Student: The target is a LexA DNA binding domain-containing protein from Alicyclobacillus: MANTLMYEAVAAKLRELYDTHQRPIGPTEIGLALGFDYQQASSRTSPMLKRLVAEGSAKRTPNGKYVPVQESEVTS

The starting binder is an antibody Fv: VH: DVQLQESGPSLVKPSQTLSLTCSVTGDSITNDGWSWIRKFPGNRLEYMGYVYDDGSTNYNPSLKSRISITRDTSKNQYYLDLNSVTTEDTATYYCANTDGDYWGQGTLVTVSA VL: DIVLTQSPATLSVTPGNSVSLSCRASQSVYQLLHWYQQKSHESPRLLIKYATQSASGIPSRFSGSGSGTDFTLSINSVETEDFGMYFCQQLYAWPATFGGGTKLEIK

In silico complex, binder last:
Amino acid sequence: MANTLMYEAVAAKLRELYDTHQRPIGPTEIGLALGFDYQQASSRTSPMLKRLVAEGSAKRTPNGKYVPVQESEVTS
Amino acid sequence: DVQLQESGPSLVKPSQTLSLTCSVTGDSITNDGWSWIRKFPGNRLEYMGYVYDDGSTNYNPSLKSRISITRDTSKNQYYLDLNSVTTEDTATYYCANTDGDYWGQGTLVTVSA
Amino acid sequence: DIVLTQSPATLSVTPGNSVSLSCRASQSVYQLLHWYQQKSHESPRLLIKYATQSASGIPSRFSGSGSGTDFTLSINSVETEDFGMYFCQQLYAWPATFGGGTKLEIK
């Protein structure tokens, strides 16, 4: 999967899983949902999640999970 | 099933470095974040820090530069080094994953002259 | 650091009765709060994740509620194995602080 497509896929999956489970979502869970095997799930998704945080599209919790930034938090 | 076990000395002298090992079985340490947490006499818990799945770390500011958490993925172990200990570092030390699902049994470390 | 204040410090209960334990945060932690049980000579056991979600293998008599600053752990029909310490932990801001604990003891 190309880096741009992977970035957007991770962003969309984070939103989907967050909306479904109503809790922060970890890199392994996202990676498994994107079809990576267990051994690669986190290593494939963590770099994209860090980019999402750097760009203001996600927040990282103290236990290393991620929450998508909601529109109301961004509009300020 | 994932299991964690702490090992290391039970007695450390003031000013020395406290060094502990957490051995993890049942999962690769590259698939999660791994933390050190301690419980002081009187039941106060303190989150000391963690090493994340990519090897990066996050430390409690209260411990500043005294703490180091490292890992060895080939041994499936991660480590705590706490420098310049005082008697106030006497506690039961636990290893745990960052989600809190898996904990070691805890090891009491006494800092005494 | 976010301070979590647990009350009461000690709660005496007869088995079979229901109880509620309180955790209050010094600022909003949204729903990013865990509850743990720790019995004598044991490690902490995760009971409730993210305020309301039962951890794997936890009996249904344990439930969590609340958001923001006020959180409650409820134990329906306390059993003798439930006696011990209960801690809350916030996961909103680093460091991920714990509450001071509530001791649940037999009346």

How does it sit on the target?

Tutor: It has no reliable predicted placement. All structures and outcomes here are computed, not measured by experiment. Numbering is sequential along each chain, and each round edits the template, the best design so far.

Student: How would you characterise heavy-chain Y52W and D54E with light-chain L32M?

Tutor: Unfavourable: predicted binding suffers, so the template stays. The swaps lie in CDR-H2 and CDR-L1, but neither design docks convincingly, so contacts cannot explain it.

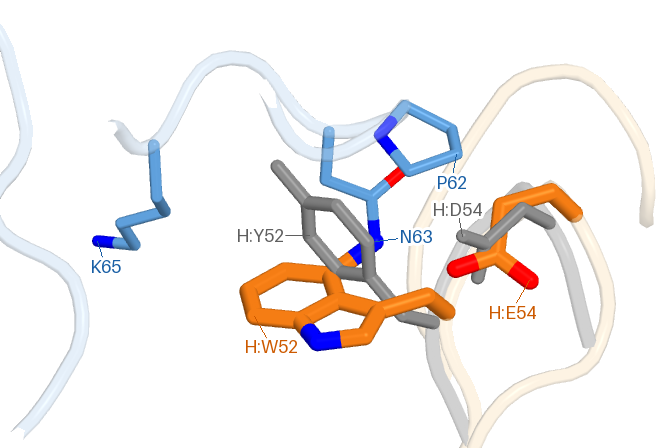
Heavy-chain Y52W and D54E, with the old binder laid onto the new pose, old side chains gray, new ones orange and target P62, N63 and K65 blue. Here and below, any dashes link polar atoms that lie close in one sampled model; the description keeps to bonds found in a majority of the models.

Student: Is light-chain L91I worse than the template?

Tutor: Yes, it is predicted to be worse and is dropped. Moving the side chain's branch point in CDR-L3 leaves the placement unresolved.

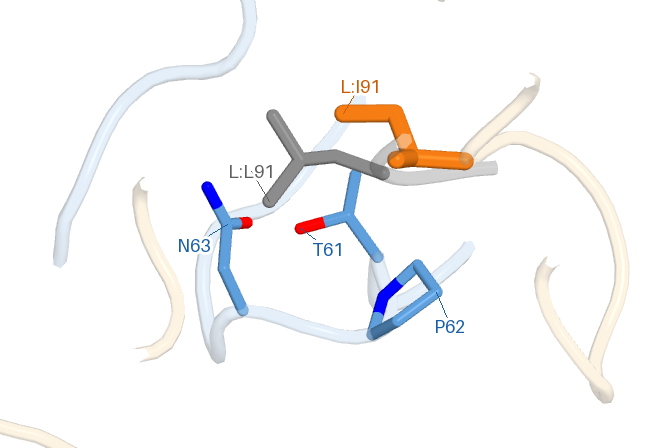
Light-chain L91I with target T61, P62 and N63.

Student: Evaluate heavy-chain Y52H.

Tutor: There is no discernible effect on predicted affinity. The pose is uncertain with either ring, and tyrosine stays.

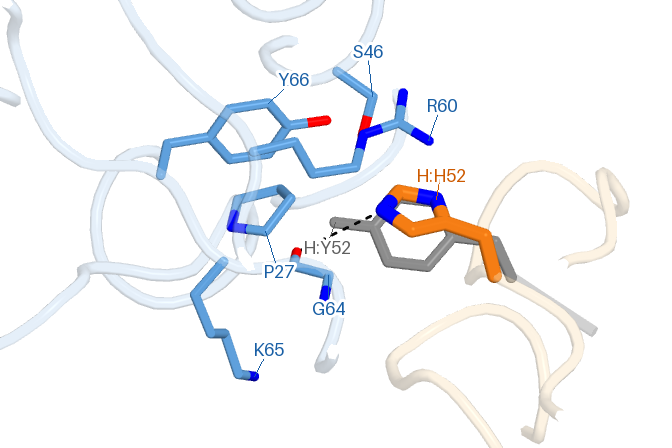
Heavy-chain Y52H with target R60, G64 and K65.

Student: Up, down or flat for heavy-chain T98Q with light-chain A55V and W94Y?

Tutor: Far up in the predictions, making this the template. A credible pose appears. In CDR-H3, heavy-chain Q98 lies against target N63 and K65, hydrogen-bonds to the backbone of N63 and G64, and bonds to N63 through its own backbone. Glutamine reaches farther than threonine, and its amide plausibly suits this exposed turn. Light-chain Y94 rests on target P62, while light-chain V55 makes no lasting contact. This round alone cannot divide the credit.

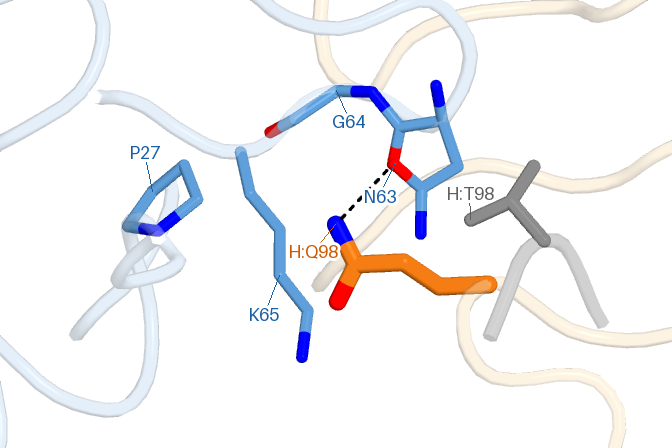
Heavy-chain T98Q with target N63, G64 and K65.

Student: Do heavy-chain T30S and D32N with light-chain T52S lose affinity?

Tutor: No, they gain predicted affinity, and all three carry forward. In CDR-H1, heavy-chain position 30 still only grazes target S42, while D32N removes a charge and a hydrogen bond to target T28. Light-chain position 52 has no stable contact either way, so the contacts leave the gain unexplained.

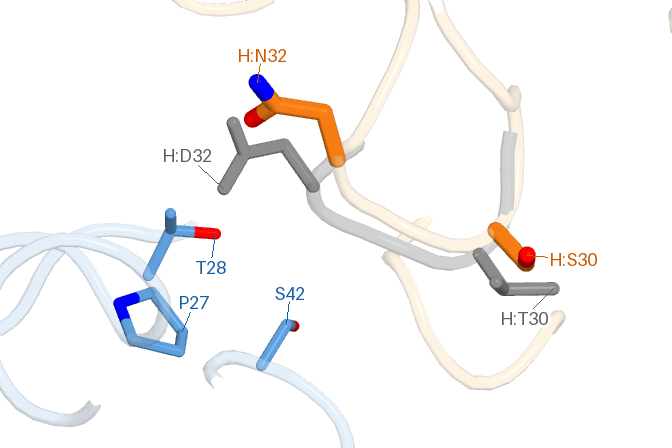
Heavy-chain D32N and T30S with target P27, T28 and S42.

Student: Characterise heavy-chain S30K and Y52T with light-chain Y50F.

Tutor: Very unfavourable: modelled binding suffers badly, and the template stays. Heavy-chain Y52 normally lies against target R60 and G64, light-chain Y50 covers target R23 and P24, and heavy-chain S30 brushes target S42. The variant has no dependable pose, and any of the swaps could contribute.

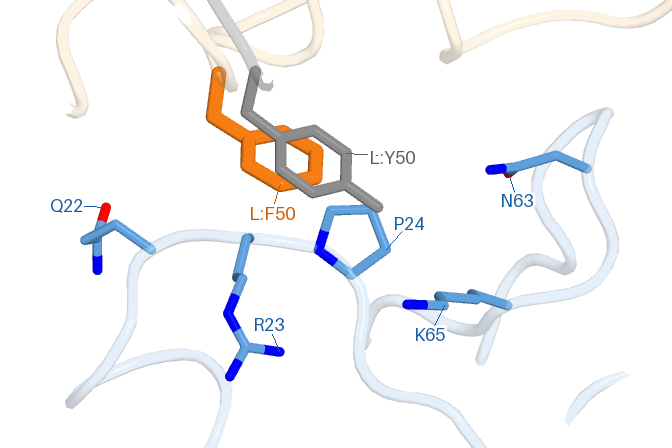
Light-chain Y50F with target Q22, R23 and P24.

Student: Is heavy-chain Y52K alone worse?

Tutor: Yes, far worse by prediction, so tyrosine stays. This single swap unsettles the whole pose. Lysine probably fails to replace the ring's flat surface against target R60 and G64, and its positive charge may repel that arginine.

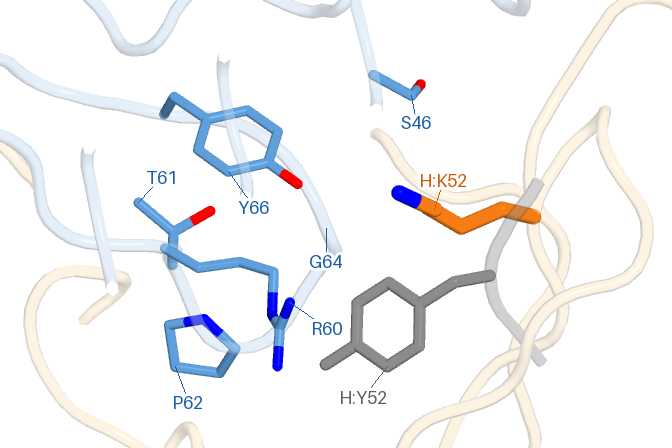
Heavy-chain Y52K with target R60, P62 and G64.

Student: What does light-chain Y30L do to affinity?

Tutor: Nothing discernible in the model, and the template is unchanged. Neither residue at this CDR-L1 position holds a contact with the target, which may explain the tolerance.

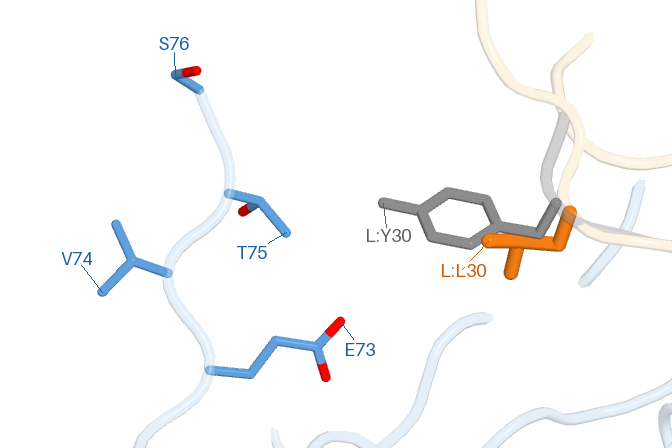
Light-chain Y30L with target E73, V74, T75 and S76.

Student: Up, down or flat for light-chain Y30F, Y50F and A93W?

Tutor: Predicted binding goes far down, so none is kept. Light-chain F50 retains target R23 but loses P24, and light-chain F30 just skims target E73. Light-chain W93 presses on target K59, which alanine only brushes, while light-chain Y92 loses its packing and backbone hydrogen bond there. The larger ring may be displacing its neighbour. Heavy-chain N31 also loses its bond to target T28, and new bonds from light-chain Y94 to the backbone of target R60 and T61 apparently cannot compensate.

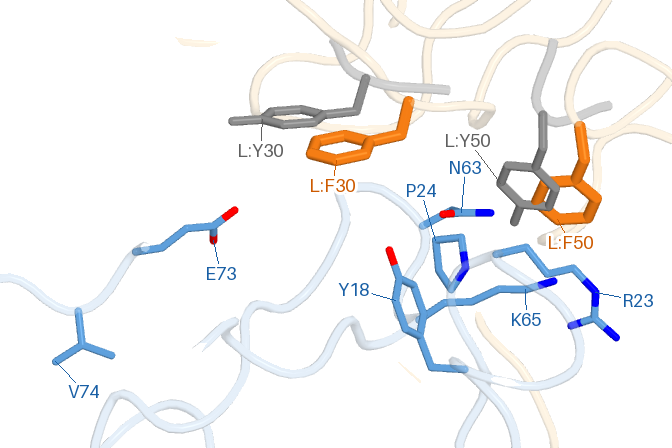
Light-chain Y50F and Y30F with target R23, P24 and E73.

Student: Do heavy-chain N31K and D99E with light-chain Y50T cost affinity?

Tutor: Yes, much predicted affinity is lost, along with any clear pose, so the template stays. There, heavy-chain N31 lies against target Y38 and bonds through its backbone to target T28, while heavy-chain D99 forms a salt bridge with target K65. Longer side chains may fit these spots poorly, and light-chain T50 has no ring to cover target R23 and P24. The effects cannot be separated.

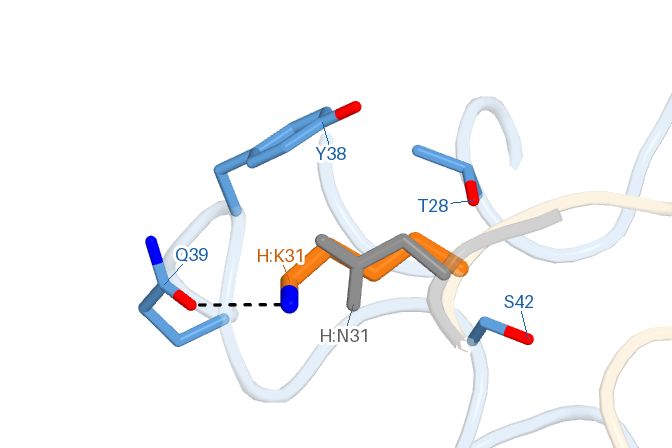
Heavy-chain N31K with target T28, Y38, Q39 and S42.

Student: How would you describe heavy-chain Y50Q and Q98Y with light-chain A93R?

Tutor: Strongly unfavourable for computed binding, and they are discarded. The pose becomes uncertain. In the template, heavy-chain Y50 and Q98 both touch and hydrogen-bond to target N63, so two of its partners change at once. Light-chain A93R may also bring positive charge near target K59.

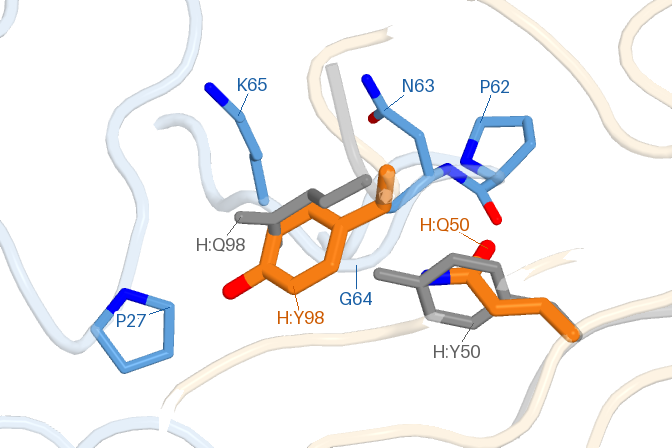
Heavy-chain Q98Y and Y50Q with target N63, G64 and K65.

Student: Is light-chain Y94W worse than the template?

Tutor: No, it is predicted to bind better and becomes the template. This restores the starting residue. Both rings rest on target P62, but tryptophan may offer proline a broader face. Light-chain Q31 also gains a hydrogen bond to the backbone of target Q22. The earlier W94Y swap therefore probably does not account for its round's gain.

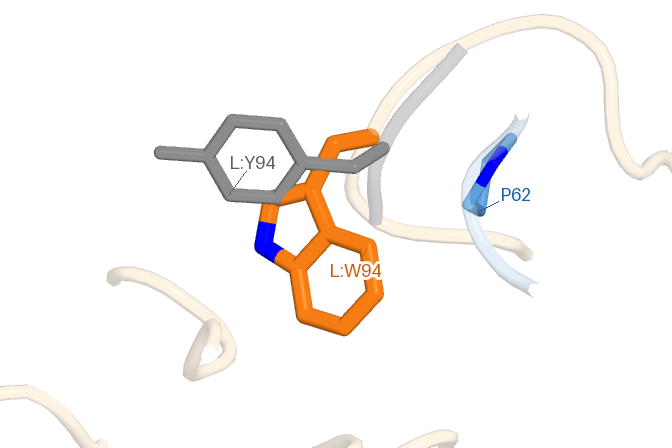
Light-chain Y94W with target P62.

Student: Evaluate heavy-chain Y52L with light-chain Y50D and Y92R.

Tutor: Expected affinity decreases sharply, and the template stays. Three contacting rings go, and no trustworthy pose remains. In the template, heavy-chain Y52 meets target R60 and G64 and bonds to the backbone of P62, light-chain Y50 covers target R23 and P24, and light-chain Y92 holds target K59. Rings may suit the long stems of these basic residues, though no swap is isolated here.

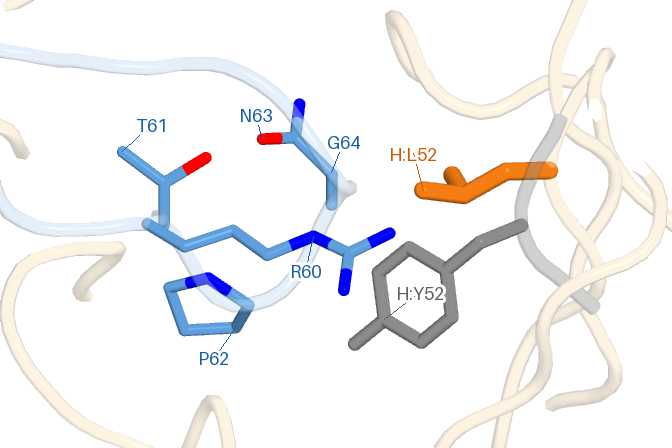
Heavy-chain Y52L with target R60, P62 and G64.

Student: Up, down or flat for heavy-chain Y50F and Q98S with light-chain W94G?

Tutor: Flat, by prediction, so the template stands. Heavy-chain F50 loses its hydrogen bond but lies against target N63 and G64. Heavy-chain S98 keeps only its backbone bond to target N63, and light-chain G94 hardly reaches target P62. The hydrogen bonds from heavy-chain Y52 and light-chain Q31 vanish, and light-chain K49 nears the like-charged target R23. The contacts do not explain why this costs so little, but none of the three replaced side chains appears indispensable.

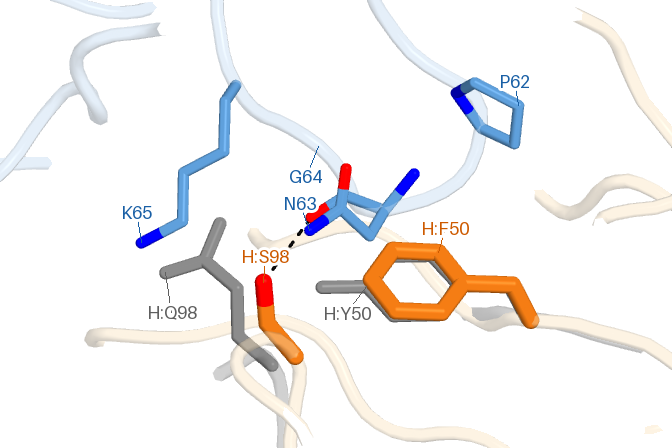
Heavy-chain Q98S and Y50F with target P62, N63, G64 and K65.

Student: Does light-chain L91I lose affinity on this template?

Tutor: No, predicted affinity is preserved, though leucine stays. Leucine sits against target N63, whereas isoleucine only grazes target T61, P62 and N63. The same swap fares worse in the starting design, so its effect seems to depend on context.

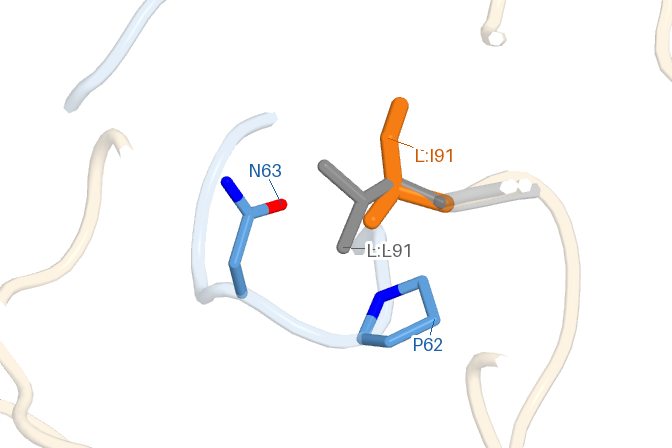
Light-chain L91I with target P62 and N63.

Student: Characterise heavy-chain Y52R and D53F with light-chain Y30K.

Tutor: Very unfavourable: predicted binding suffers greatly, and none is kept. The placement becomes unreliable. Heavy-chain D53 normally hydrogen-bonds to S42 and S46 on a target helix, which phenylalanine's side chain cannot do. Heavy-chain Y52R trades the ring beside target R60 for a like charge. Both are likelier causes than light-chain Y30K, at a position with no lasting contact in the template.

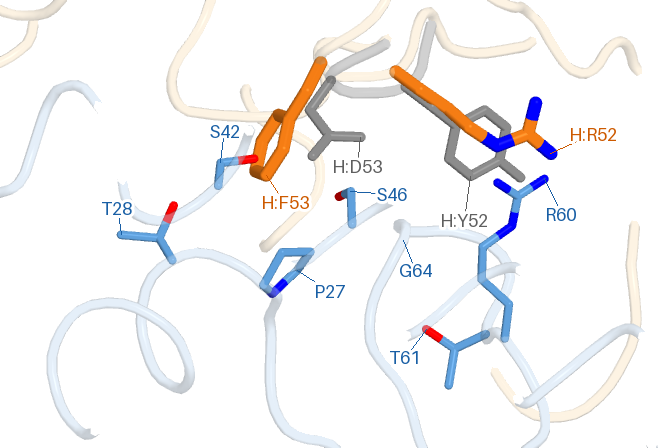
Heavy-chain D53F and Y52R, with the variant laid onto the earlier design's pose, beside target S42, S46 and R60.

Student: Which design comes out best?

Tutor: The template carrying heavy-chain T30S, D32N and T98Q with light-chain T52S and A55V. It has a confidently modelled interface and is predicted to bind far better than the start.

Its sequence is: VH: DVQLQESGPSLVKPSQTLSLTCSVTGDSISNNGWSWIRKFPGNRLEYMGYVYDDGSTNYNPSLKSRISITRDTSKNQYYLDLNSVTTEDTATYYCANQDGDYWGQGTLVTVSA VL: DIVLTQSPATLSVTPGNSVSLSCRASQSVYQLLHWYQQKSHESPRLLIKYASQSVSGIPSRFSGSGSGTDFTLSINSVETEDFGMYFCQQLYAWPATFGGGTKLEIK

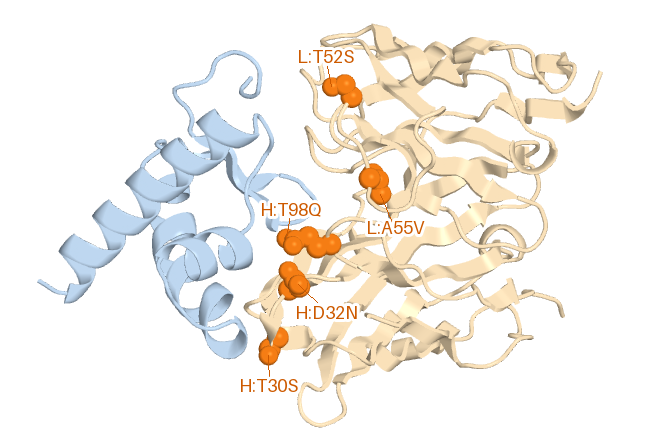
The final complex, with the target pale blue, the binder pale orange and side chains that differ from the start as orange spheres.

Student: What does this target want from a binder?

Tutor: The predictions favour surrounding the target's K59 to K65 stretch with rings and hydrogen-bond partners. Heavy-chain Y52 against target R60 and G64, and tryptophan over tyrosine at light-chain 94 against target P62, have support from single swaps. Heavy-chain Y50 and Q98 and light-chain L91 gather around target N63, while light-chain Y92 holds target K59. There is some latitude, since heavy-chain F50 and S98 with light-chain G94 are tolerated together.

Around that centre, the modelled interface uses acidic side chains: heavy-chain D99 for target K65, heavy-chain D54 for target K50, heavy-chain D53 for target S42 and S46, and heavy-chain D27, alongside N31, for target Y38. Light-chain Y50 and L32 cover target P24.

The predictions argue against lysine at heavy-chain 52. On the weaker evidence of combined swaps, they also discourage other non-aromatic residues there, replacing light-chain Y50, and adding bulk or positive charge beside target K59.